The FKBP-type PPIase domain of trigger factor from Neisseria meningitidis serogroup B posed a problem of mixed chemistry. The site combined a cluster of aromatic side chains, strands bearing both aliphatic and amide groups, and a charged patch beside the end of the chain. A binder had to cover the nonpolar surface without depriving the polar groups of partners.

Target sequence: GDRVIIDFEGKIDGEPFAGGASKNYAFVLGASQMLPEFEAGVVGMKAGESKDVTVNFPEDYHGKDVAGKTAVFTITLNNVSEATLP

Starting nanobody (VHH): DVQLVESGGGLVQPGGSLRLSCAYSGSIDNILAVDWYRQAPGKERELVAGIYRGGIFGADSTNYADSVKGRFTISRDSAKNTVYLQMNSLKPEDTAVYYCNALRAAGGGFYDYWGQGTQVTVSS

Co-folded model of the target and the binder:
């Protein structure tokens, strides 16, 4: 899978929540590093694009303040690449 | 810039263990991820494992190639600016040069930095 670098900001009922935002977060698509709905939302995005993605946190999610809740994440795709050899 | 030094490679019997270290230094602000790759003779380089900073609630996340899941563990010691790859239950198929890669954000761009590599040989 491709390596992506994103910004994201999550909101529950229209309100940002602590720990729900990050800048320049990198991960590999298809590696199950993020919640499935979150990763699925990034598939097919182009660099520079922003998109709202709805994520339903599992009831047993380790983040107690959000477990079982629905968030809308605004995701901006900053970069899609493979690591470049020197 | 960023300098990466791998260590911990060597010769080991099948079923053995090794721990690789990747020490990074220099301009190490905004390191987004540290990955281990490997390349066996005649094969393309492949991602082995990665550790990524700053997910939801600031959690690090990890990624493993299917061929190493359950056997290899990646970890980070931020105080020492070092990422480790603990390799257990090693197989001849794990024989390769292992490379550390760091992904850095700087000046509006994203840059990869590579170490020189460390040889791992699994042979009876």
């Amino acid at each position: 899978g491709d390596r992506v670098i994103i910004d994201f900001e999550g909101k529950i009922d229209g309100e940002p929540f602590a720990g729900g935002a990050s800048k320049n977060y990198a991960f590999v698509l298809g590696a199950s590093q993020m919640l499935p709905e979150f990763e699925a939302g990034v598939v097919g995005m182009k660099a520079g694009e922003s998109k709202d993605v709805t994520v339903n946190f599992p009831e047993d999610y380790h983040g107690k303040d959000v477990a079982g809740k629905t968030a809308v994440f605004t995701i901006t795709l900053n970069n899609v690449s493979e690591a470049t050899l020197p | 810039d960023v300098q990466l030094v791998e260590s911990g490679g060597g010769l080991v019997q099948p079923g053995g263990s090794l721990r690789l270290s990747c020490a990074y230094s220099g301009s190490i602000d905004n390191i987004l991820a540290v990955d281990w790759y490997r390349q066996a003779p005649g094969k393309e380089r492949e991602l082995v494992a990665g550790i990524y900073r700053g997910g939801i609630f600031g959690a690090d996340s990890t990624n493993y190639a299917d061929s190493v899941k359950g056997r290899f563990t990646i970890s980070r010691d931020s105080a020492k600016n070092t990422v480790y790859l603990q390799m257990n239950s090693l197989k001849p198929e794990d024989t390769a040069v292992y490379y550390c890669n760091a992904l850095r954000a700087a000046g509006g761009g994203f840059y990869d930095y590579w170490g020189q590599g460390t040889q791992v040989t699994v042979s009876s």

All structures and binding effects described here were predicted by computation, and none was measured in a laboratory. Residues were numbered sequentially along each chain, without an antibody numbering scheme. Each mutant was built from, and compared with, the best design up to that point, called the parent sequence.

The first mutant carried G54R in CDR2, where the glycine backbone had formed a hydrogen bond with target S22. It was predicted to bind far more weakly, and no reliable model of the complex emerged. Glycine needs little room and permits unusual backbone angles, so arginine may have been hard to accommodate among the loop's original neighbors.

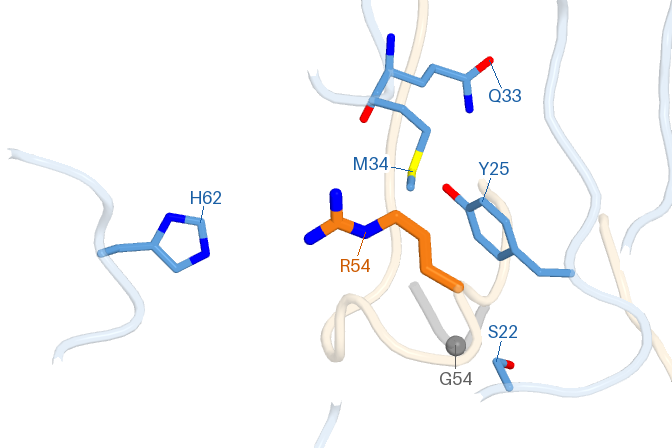
G54R is overlaid on the parent pose near target S22, Y25 and M34, with the old residue gray, the new one orange and the target blue. Throughout, dashed lines are the polar contacts of just the one model drawn; the description keeps to bonds found in a majority of the models.

Next, G54R was paired with F57M. Binder F57 had rested against target F17, A18, G19, Y61, G63 and V66, with a backbone hydrogen bond to G19. The predicted effect was strongly negative, and the binding geometry was uncertain. Methionine did not rescue the arginine, although its own effect could not be separated out.

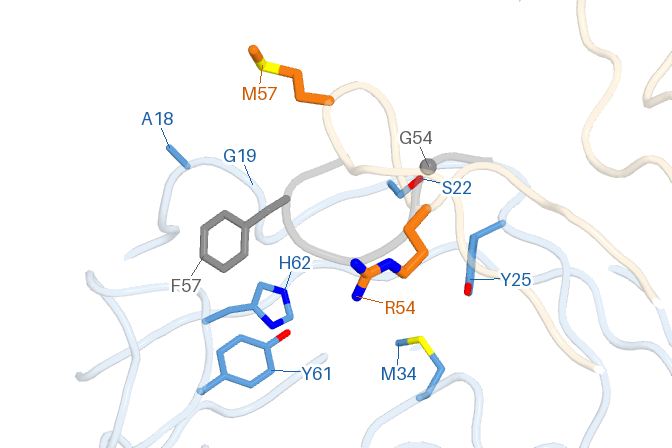
F57M and G54R are overlaid near target G19, S22 and Y61.

In CDR3, F110V replaced a ring that had covered target I5, N24, N78 and N79. This was predicted to be very damaging, and the nanobody could not be placed with confidence. Valine, though hydrophobic, was probably too short to span these strand residues.

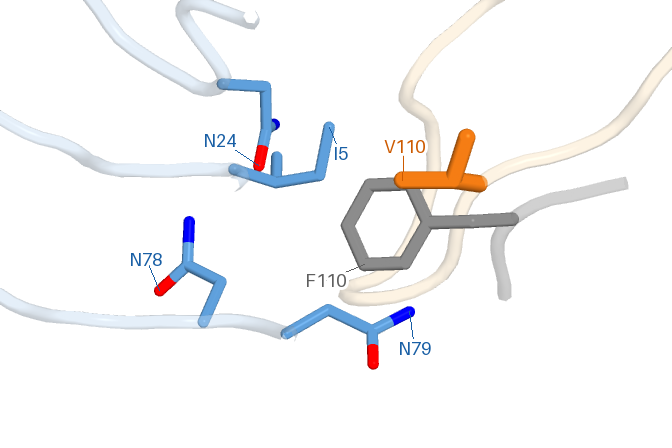
F110V is shown with target I5, N24, N78 and N79.

F57Y and F110L altered both phenylalanines, one beside target F17 and V66 and the other over I5 and N24. The mutant was predicted to bind much more weakly, with no dependable contacts to inspect. Either the added hydroxyl at position 57 or the loss of a flat ring at 110 could have been responsible.

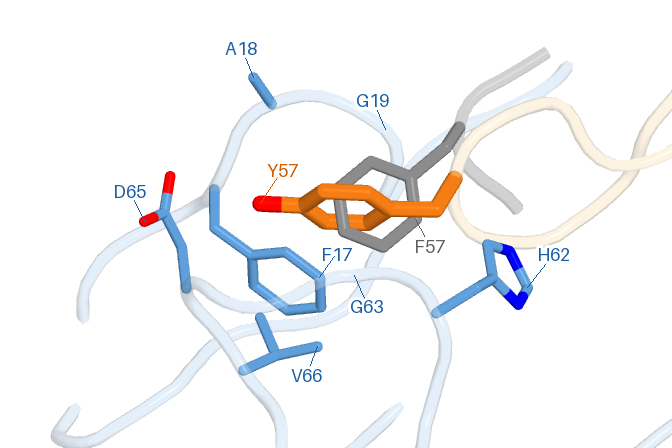
F57Y is shown with target F17, G19, H62 and V66.

A triple mutant combined R53M, F57M and F110Y, changing the same two rings and an arginine that had only grazed target Y25. It was predicted to bind more tightly and became the parent sequence. Binder M53 remained peripheral, while M57 kept the backbone bond to target G19 but gave up A18 and Y61. Binder Y110 lay against target I5, N24 and N79 and added a hydrogen bond to N24. Elsewhere, binder Y52 reached target V28, and binder I56 reached target F38. Tyrosine plausibly suited a surface mixing hydrocarbon with amides, but this comparison could not credit any one substitution.

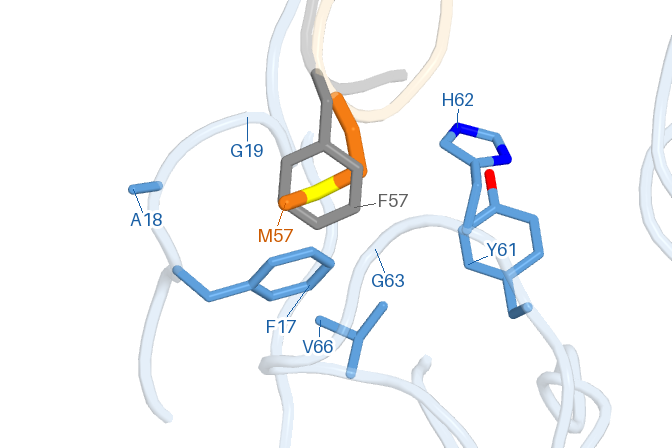
F57M is shown with target F17, G19, Y61 and V66.

G55A added a methyl group to a CDR2 glycine that had lightly brushed target F8, G19 and Y25. The predicted effect was negative. Alanine settled against target Y25, but binder Y37, Y52 and I56 lost contact with target A83, Q33 and M34, respectively. The local gain apparently came at the price of shifting the wider interface.

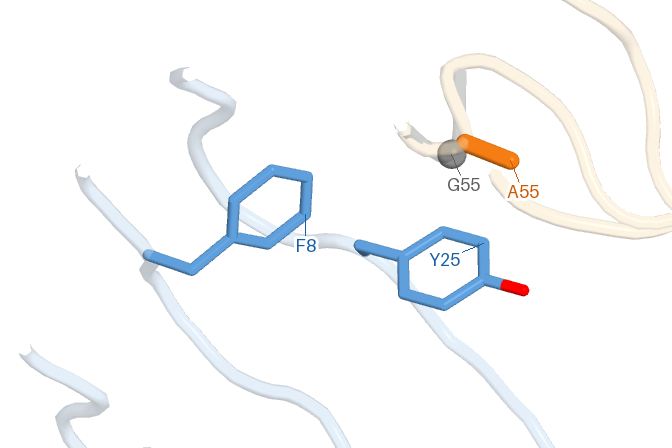
G55A is shown with target F8 and Y25.

Y52R and Y110H replaced two tyrosines. The first, in CDR2, had lain across target A26, F27, V28 and Q33, and the second had supplied the hydrogen bond to N24. The pair was predicted to be very harmful and gave no trustworthy complex. Both replacements were more polar and may have covered the hydrophobic strands poorly.

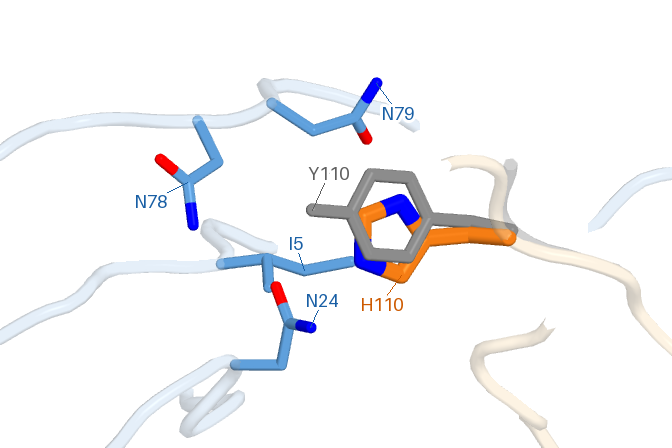
Y110H is overlaid near target I5, N24, N78 and N79.

The reversion Y110F removed only the hydroxyl from the tyrosine bonded to target N24. This mutant was predicted to bind far more weakly, and its position on the target was unresolved. Phenylalanine had served in the starting design, so the hydroxyl seemed to matter particularly once binder M53 and M57 were present, perhaps by fixing the ring against the target amide.

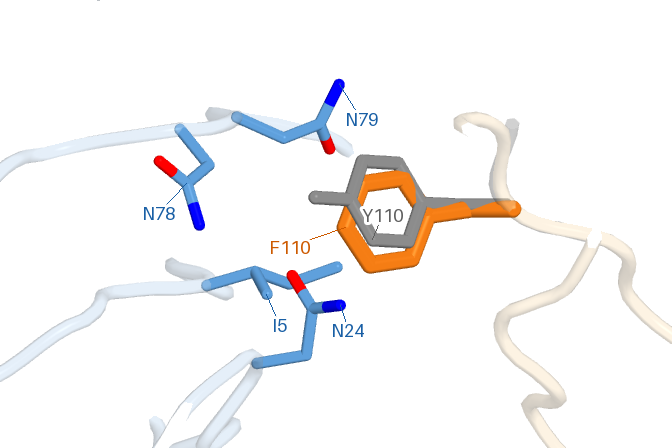
Y110F is overlaid near target I5, N24, N78 and N79.

G54I put a branched side chain on the residue whose backbone bonded to target S22. It was predicted to be severely damaging, and no convincing arrangement was found. Isoleucine restricts the backbone far more than glycine, and the loop as then composed may have been unable to adjust.

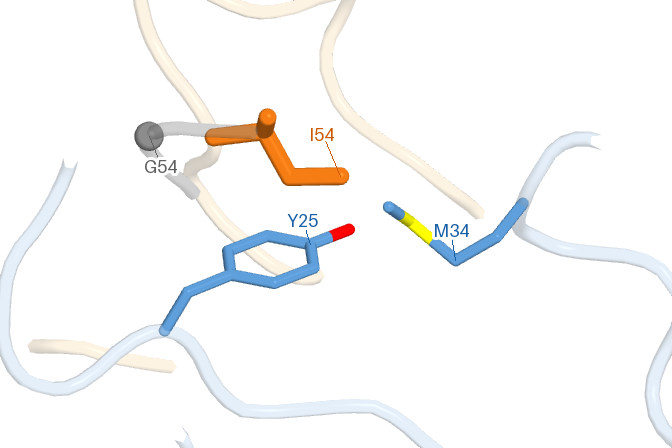
G54I is overlaid near target Y25 and M34.

L32K, D35S and L103R were introduced together. In CDR1, L32 had touched target I5 and N24, and D35 had just reached R3; in CDR3, L103 had leaned on target R3 and I5. The predicted effect was strongly negative, with no reliable geometry. Replacing two leucines with cations probably sacrificed nonpolar packing and invited repulsion from target R3, though the individual contributions remained unknown.

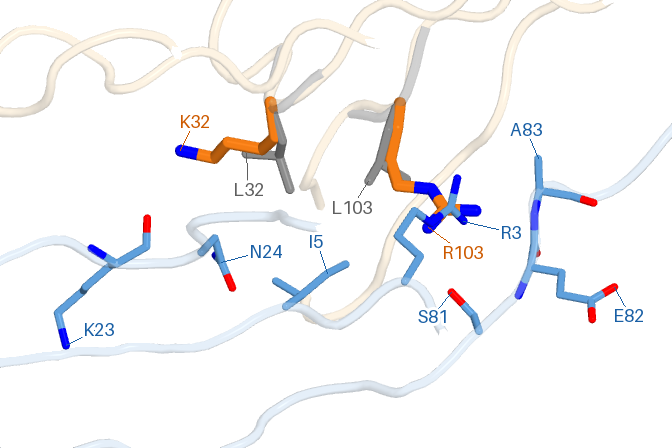
L32K and L103R are overlaid near target R3, I5 and N24.

G54R was then combined with I56L. Binder G54 had bonded to target S22, while I56 had sat among target F8, M34, F38, F57 and F73. The combination was predicted to be advantageous, and both substitutions entered the parent sequence. Binder R54 preserved the backbone bond, and L56 retained target F8, F57 and F73 while releasing M34 and F38. Binder M57 gained contact with target Y61, and binder N63 lost its packing against target Q33.

Glycine was therefore not indispensable at position 54. Leucine branches farther from the backbone than isoleucine and may have let the loop accommodate arginine. However, the parent had also changed at three positions since G54R was tried alone, so that explanation remained tentative.

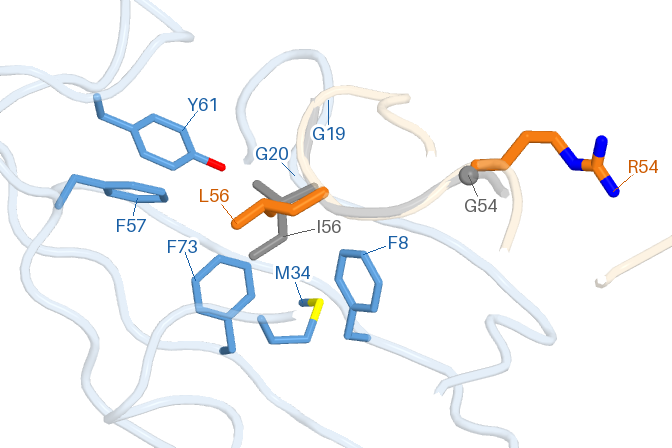
I56L and G54R are shown with target F8, M34, F57 and F73.

Another mutant carried A59S, N101H and L103S. Binder A59 had made only glancing contact with target H62, as had N101 with R3 and A83, whereas L103 had packed against R3 and I5. Binding was predicted to be much weaker, and the complex was poorly defined. Loss of the leucine's nonpolar surface was a plausible cause, although the other changes could have contributed.

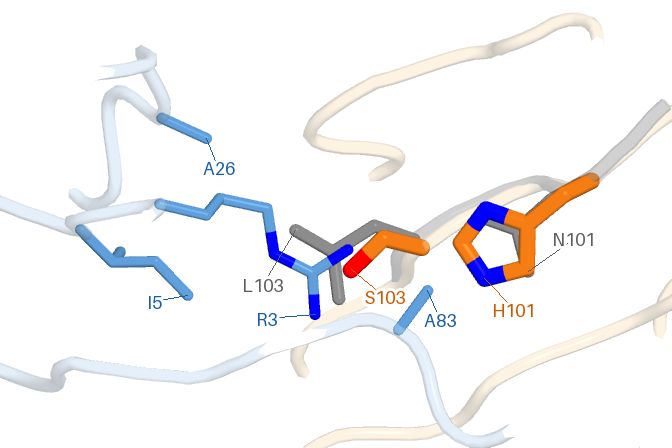
L103S and N101H are overlaid near target R3, I5 and A83.

L56V shortened the side chain lodged among target F8, F57 and F73. The substitution was predicted to be very harmful. Valine still touched all three rings, and the only loss was packing between binder S61 and target Q33, so the contacts explained little of the effect. A smaller residue branched next to the backbone may have filled the cluster less snugly or strained the loop.

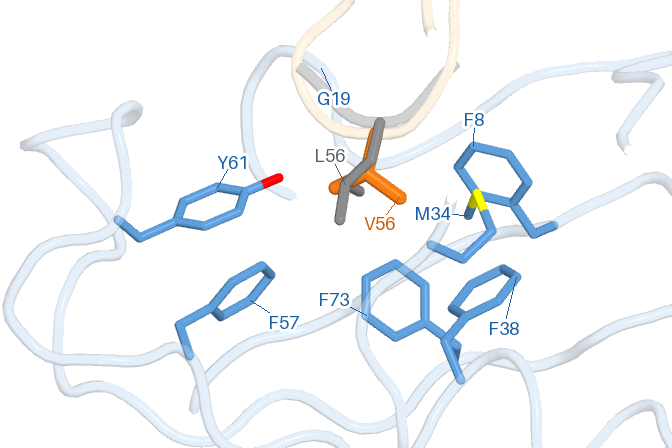
L56V is shown with target F8, F57 and F73.

L56F and Y110D changed both the leucine in that aromatic cluster and the tyrosine over target I5, N24, N78 and N79. The predicted effect was large and negative, and no binding mode could be assigned. Phenylalanine may have overfilled the cluster, while aspartate offered a charge where a broad ring had lain.

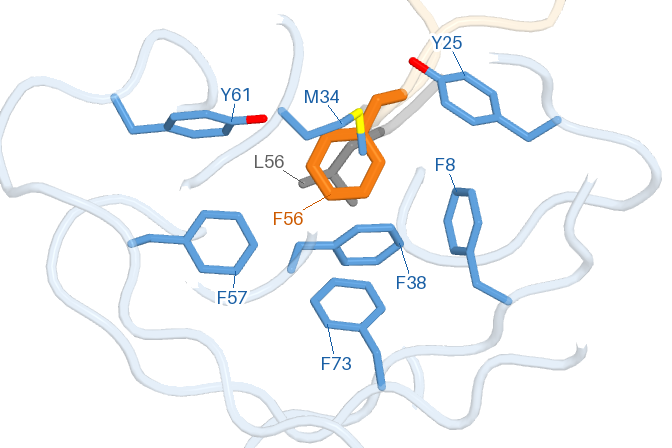
L56F is shown with target F8, F38, F57 and F73.

The same two positions were varied in a mutant bearing L56A, G58Y and Y110I, which also replaced a glycine at the fringe of target G19. It was predicted to bind far more weakly and lacked a credible pose. Alanine probably left a cavity and isoleucine lacked the hydroxyl, while the cost of added bulk at position 58 could not be isolated.

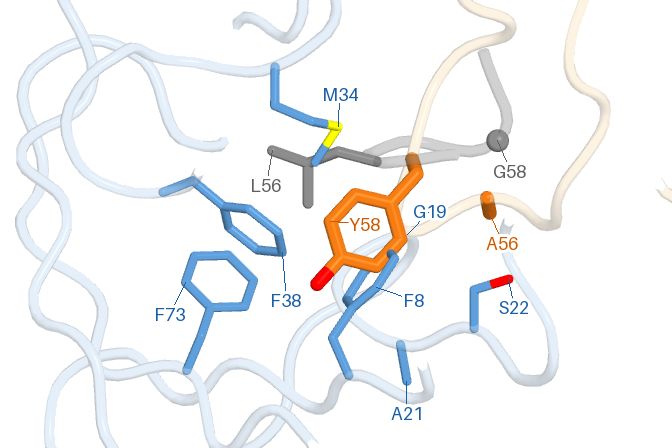
L56A and G58Y are overlaid near target F8, G19 and F73.

L32Y and D35T altered CDR1, where leucine had met target I5 and N24 and aspartate had skirted R3. Together they were predicted to be highly damaging. Binder Y32 kept target N24 but lost I5, and T35 made no persistent contact. Binder Y52, M57 and S61 also lost packing against target V28, Y61 and Q33, respectively. The larger ring may have displaced the nanobody, although threonine could have shared the blame.

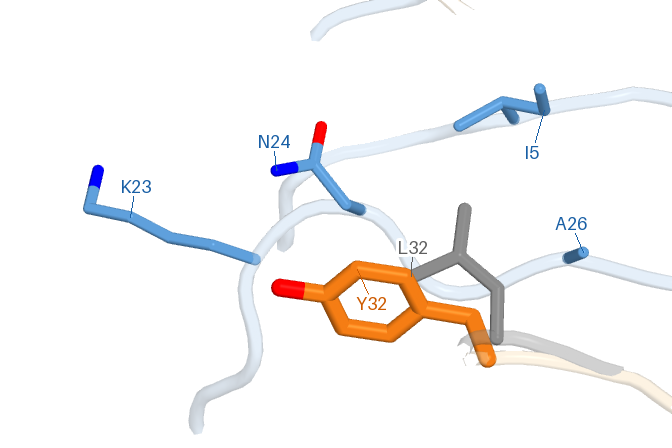
L32Y is shown with target I5, K23, N24 and A26.

D35A alone removed the carboxylate that had lain at the edge of target R3. It was predicted to be helpful and was retained in the parent sequence. Alanine had no lasting contact with the target, but binder N63 gained packing and a hydrogen bond with target Q33, while binder S61 lost its packing there. The benefit seemed indirect, perhaps reflecting removal of a partly buried charge that had formed no steady salt bridge.

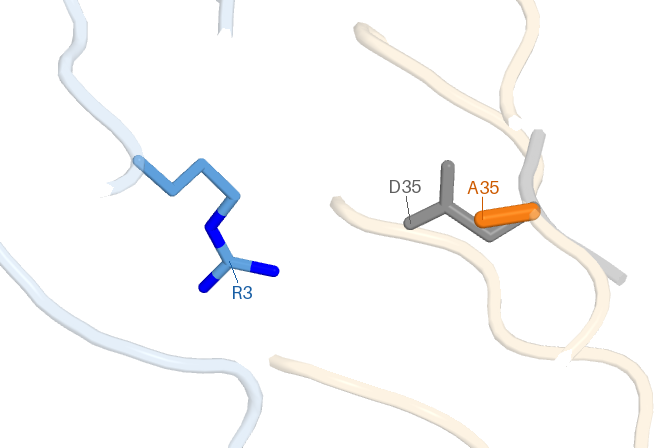
D35A is shown with target R3.

G55M placed a long side chain where glycine had faintly touched target F8 and Y25. The mutant was predicted to bind much more weakly. Methionine found no stable partner, and the backbone bond from binder R54 to target S22 disappeared. Together with G55A, this suggested that the loop's shape depended on glycine at position 55.

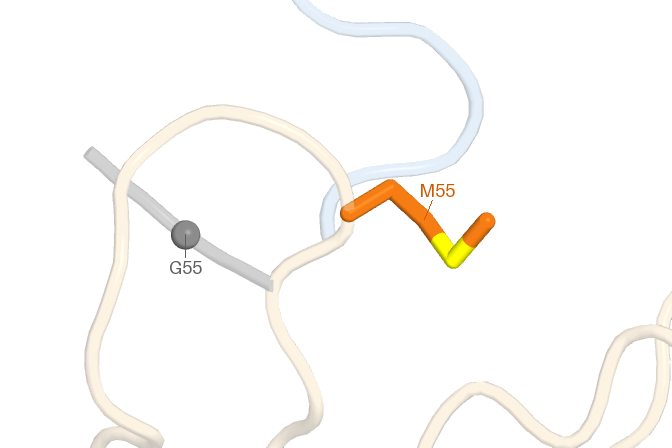
G55M is shown with the parent overlaid on the mutant pose and no target residue close enough to draw.

The best design thus carried D35A, R53M, G54R, I56L, F57M and F110Y, and it was predicted, with a confidently modelled interface, to bind far more tightly than the starting nanobody.

Final sequence: DVQLVESGGGLVQPGGSLRLSCAYSGSIDNILAVAWYRQAPGKERELVAGIYMRGLMGADSTNYADSVKGRFTISRDSAKNTVYLQMNSLKPEDTAVYYCNALRAAGGGYYDYWGQGTQVTVSS

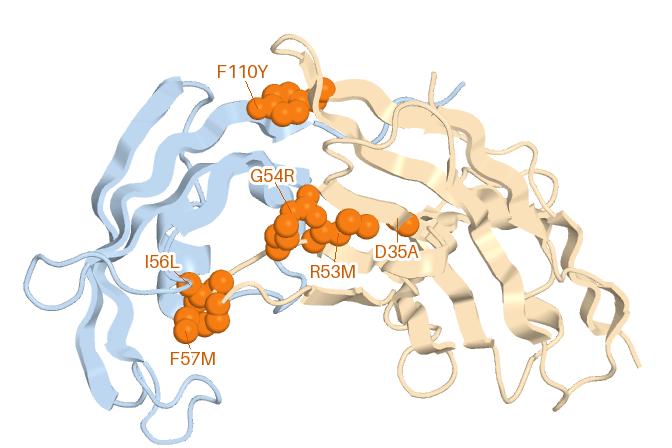
The whole final complex is shown with the target pale blue, the binder pale orange and the substituted side chains as orange spheres.

The predictions favored a binder anchored by both CDR2 and CDR3. In CDR2, leucine at 56 fitted among target F8, F57 and F73, and Y52 covered the strand from target Y25 to V28. The backbones of binder R54 and M57 bonded to target S22 and G19, with glycine preferred at 55. In CDR3, position 110 favored tyrosine, which offered both a ring for target I5 and a hydrogen bond to N24. Binder L32 and L103 completed the nonpolar cover around target I5, and a small, neutral alanine was preferred to aspartate at 35.

Other modelled contacts were never tested by substitution. Binder D112 formed a salt bridge with target R3, framework S61 and N63 bonded to target Q33, and framework Y37, R45 and W114 held the target segment from A83 to P86.

The predictions argued against adding a side chain at binder position 55, shrinking 56, or removing the ring or hydroxyl at 110. Less directly, the combined mutants discouraged charged or small polar residues at 32, 52 and 103. Arginine at 54 was favored only in a background that included L56, so it was best regarded as part of a loop sequence to be kept together.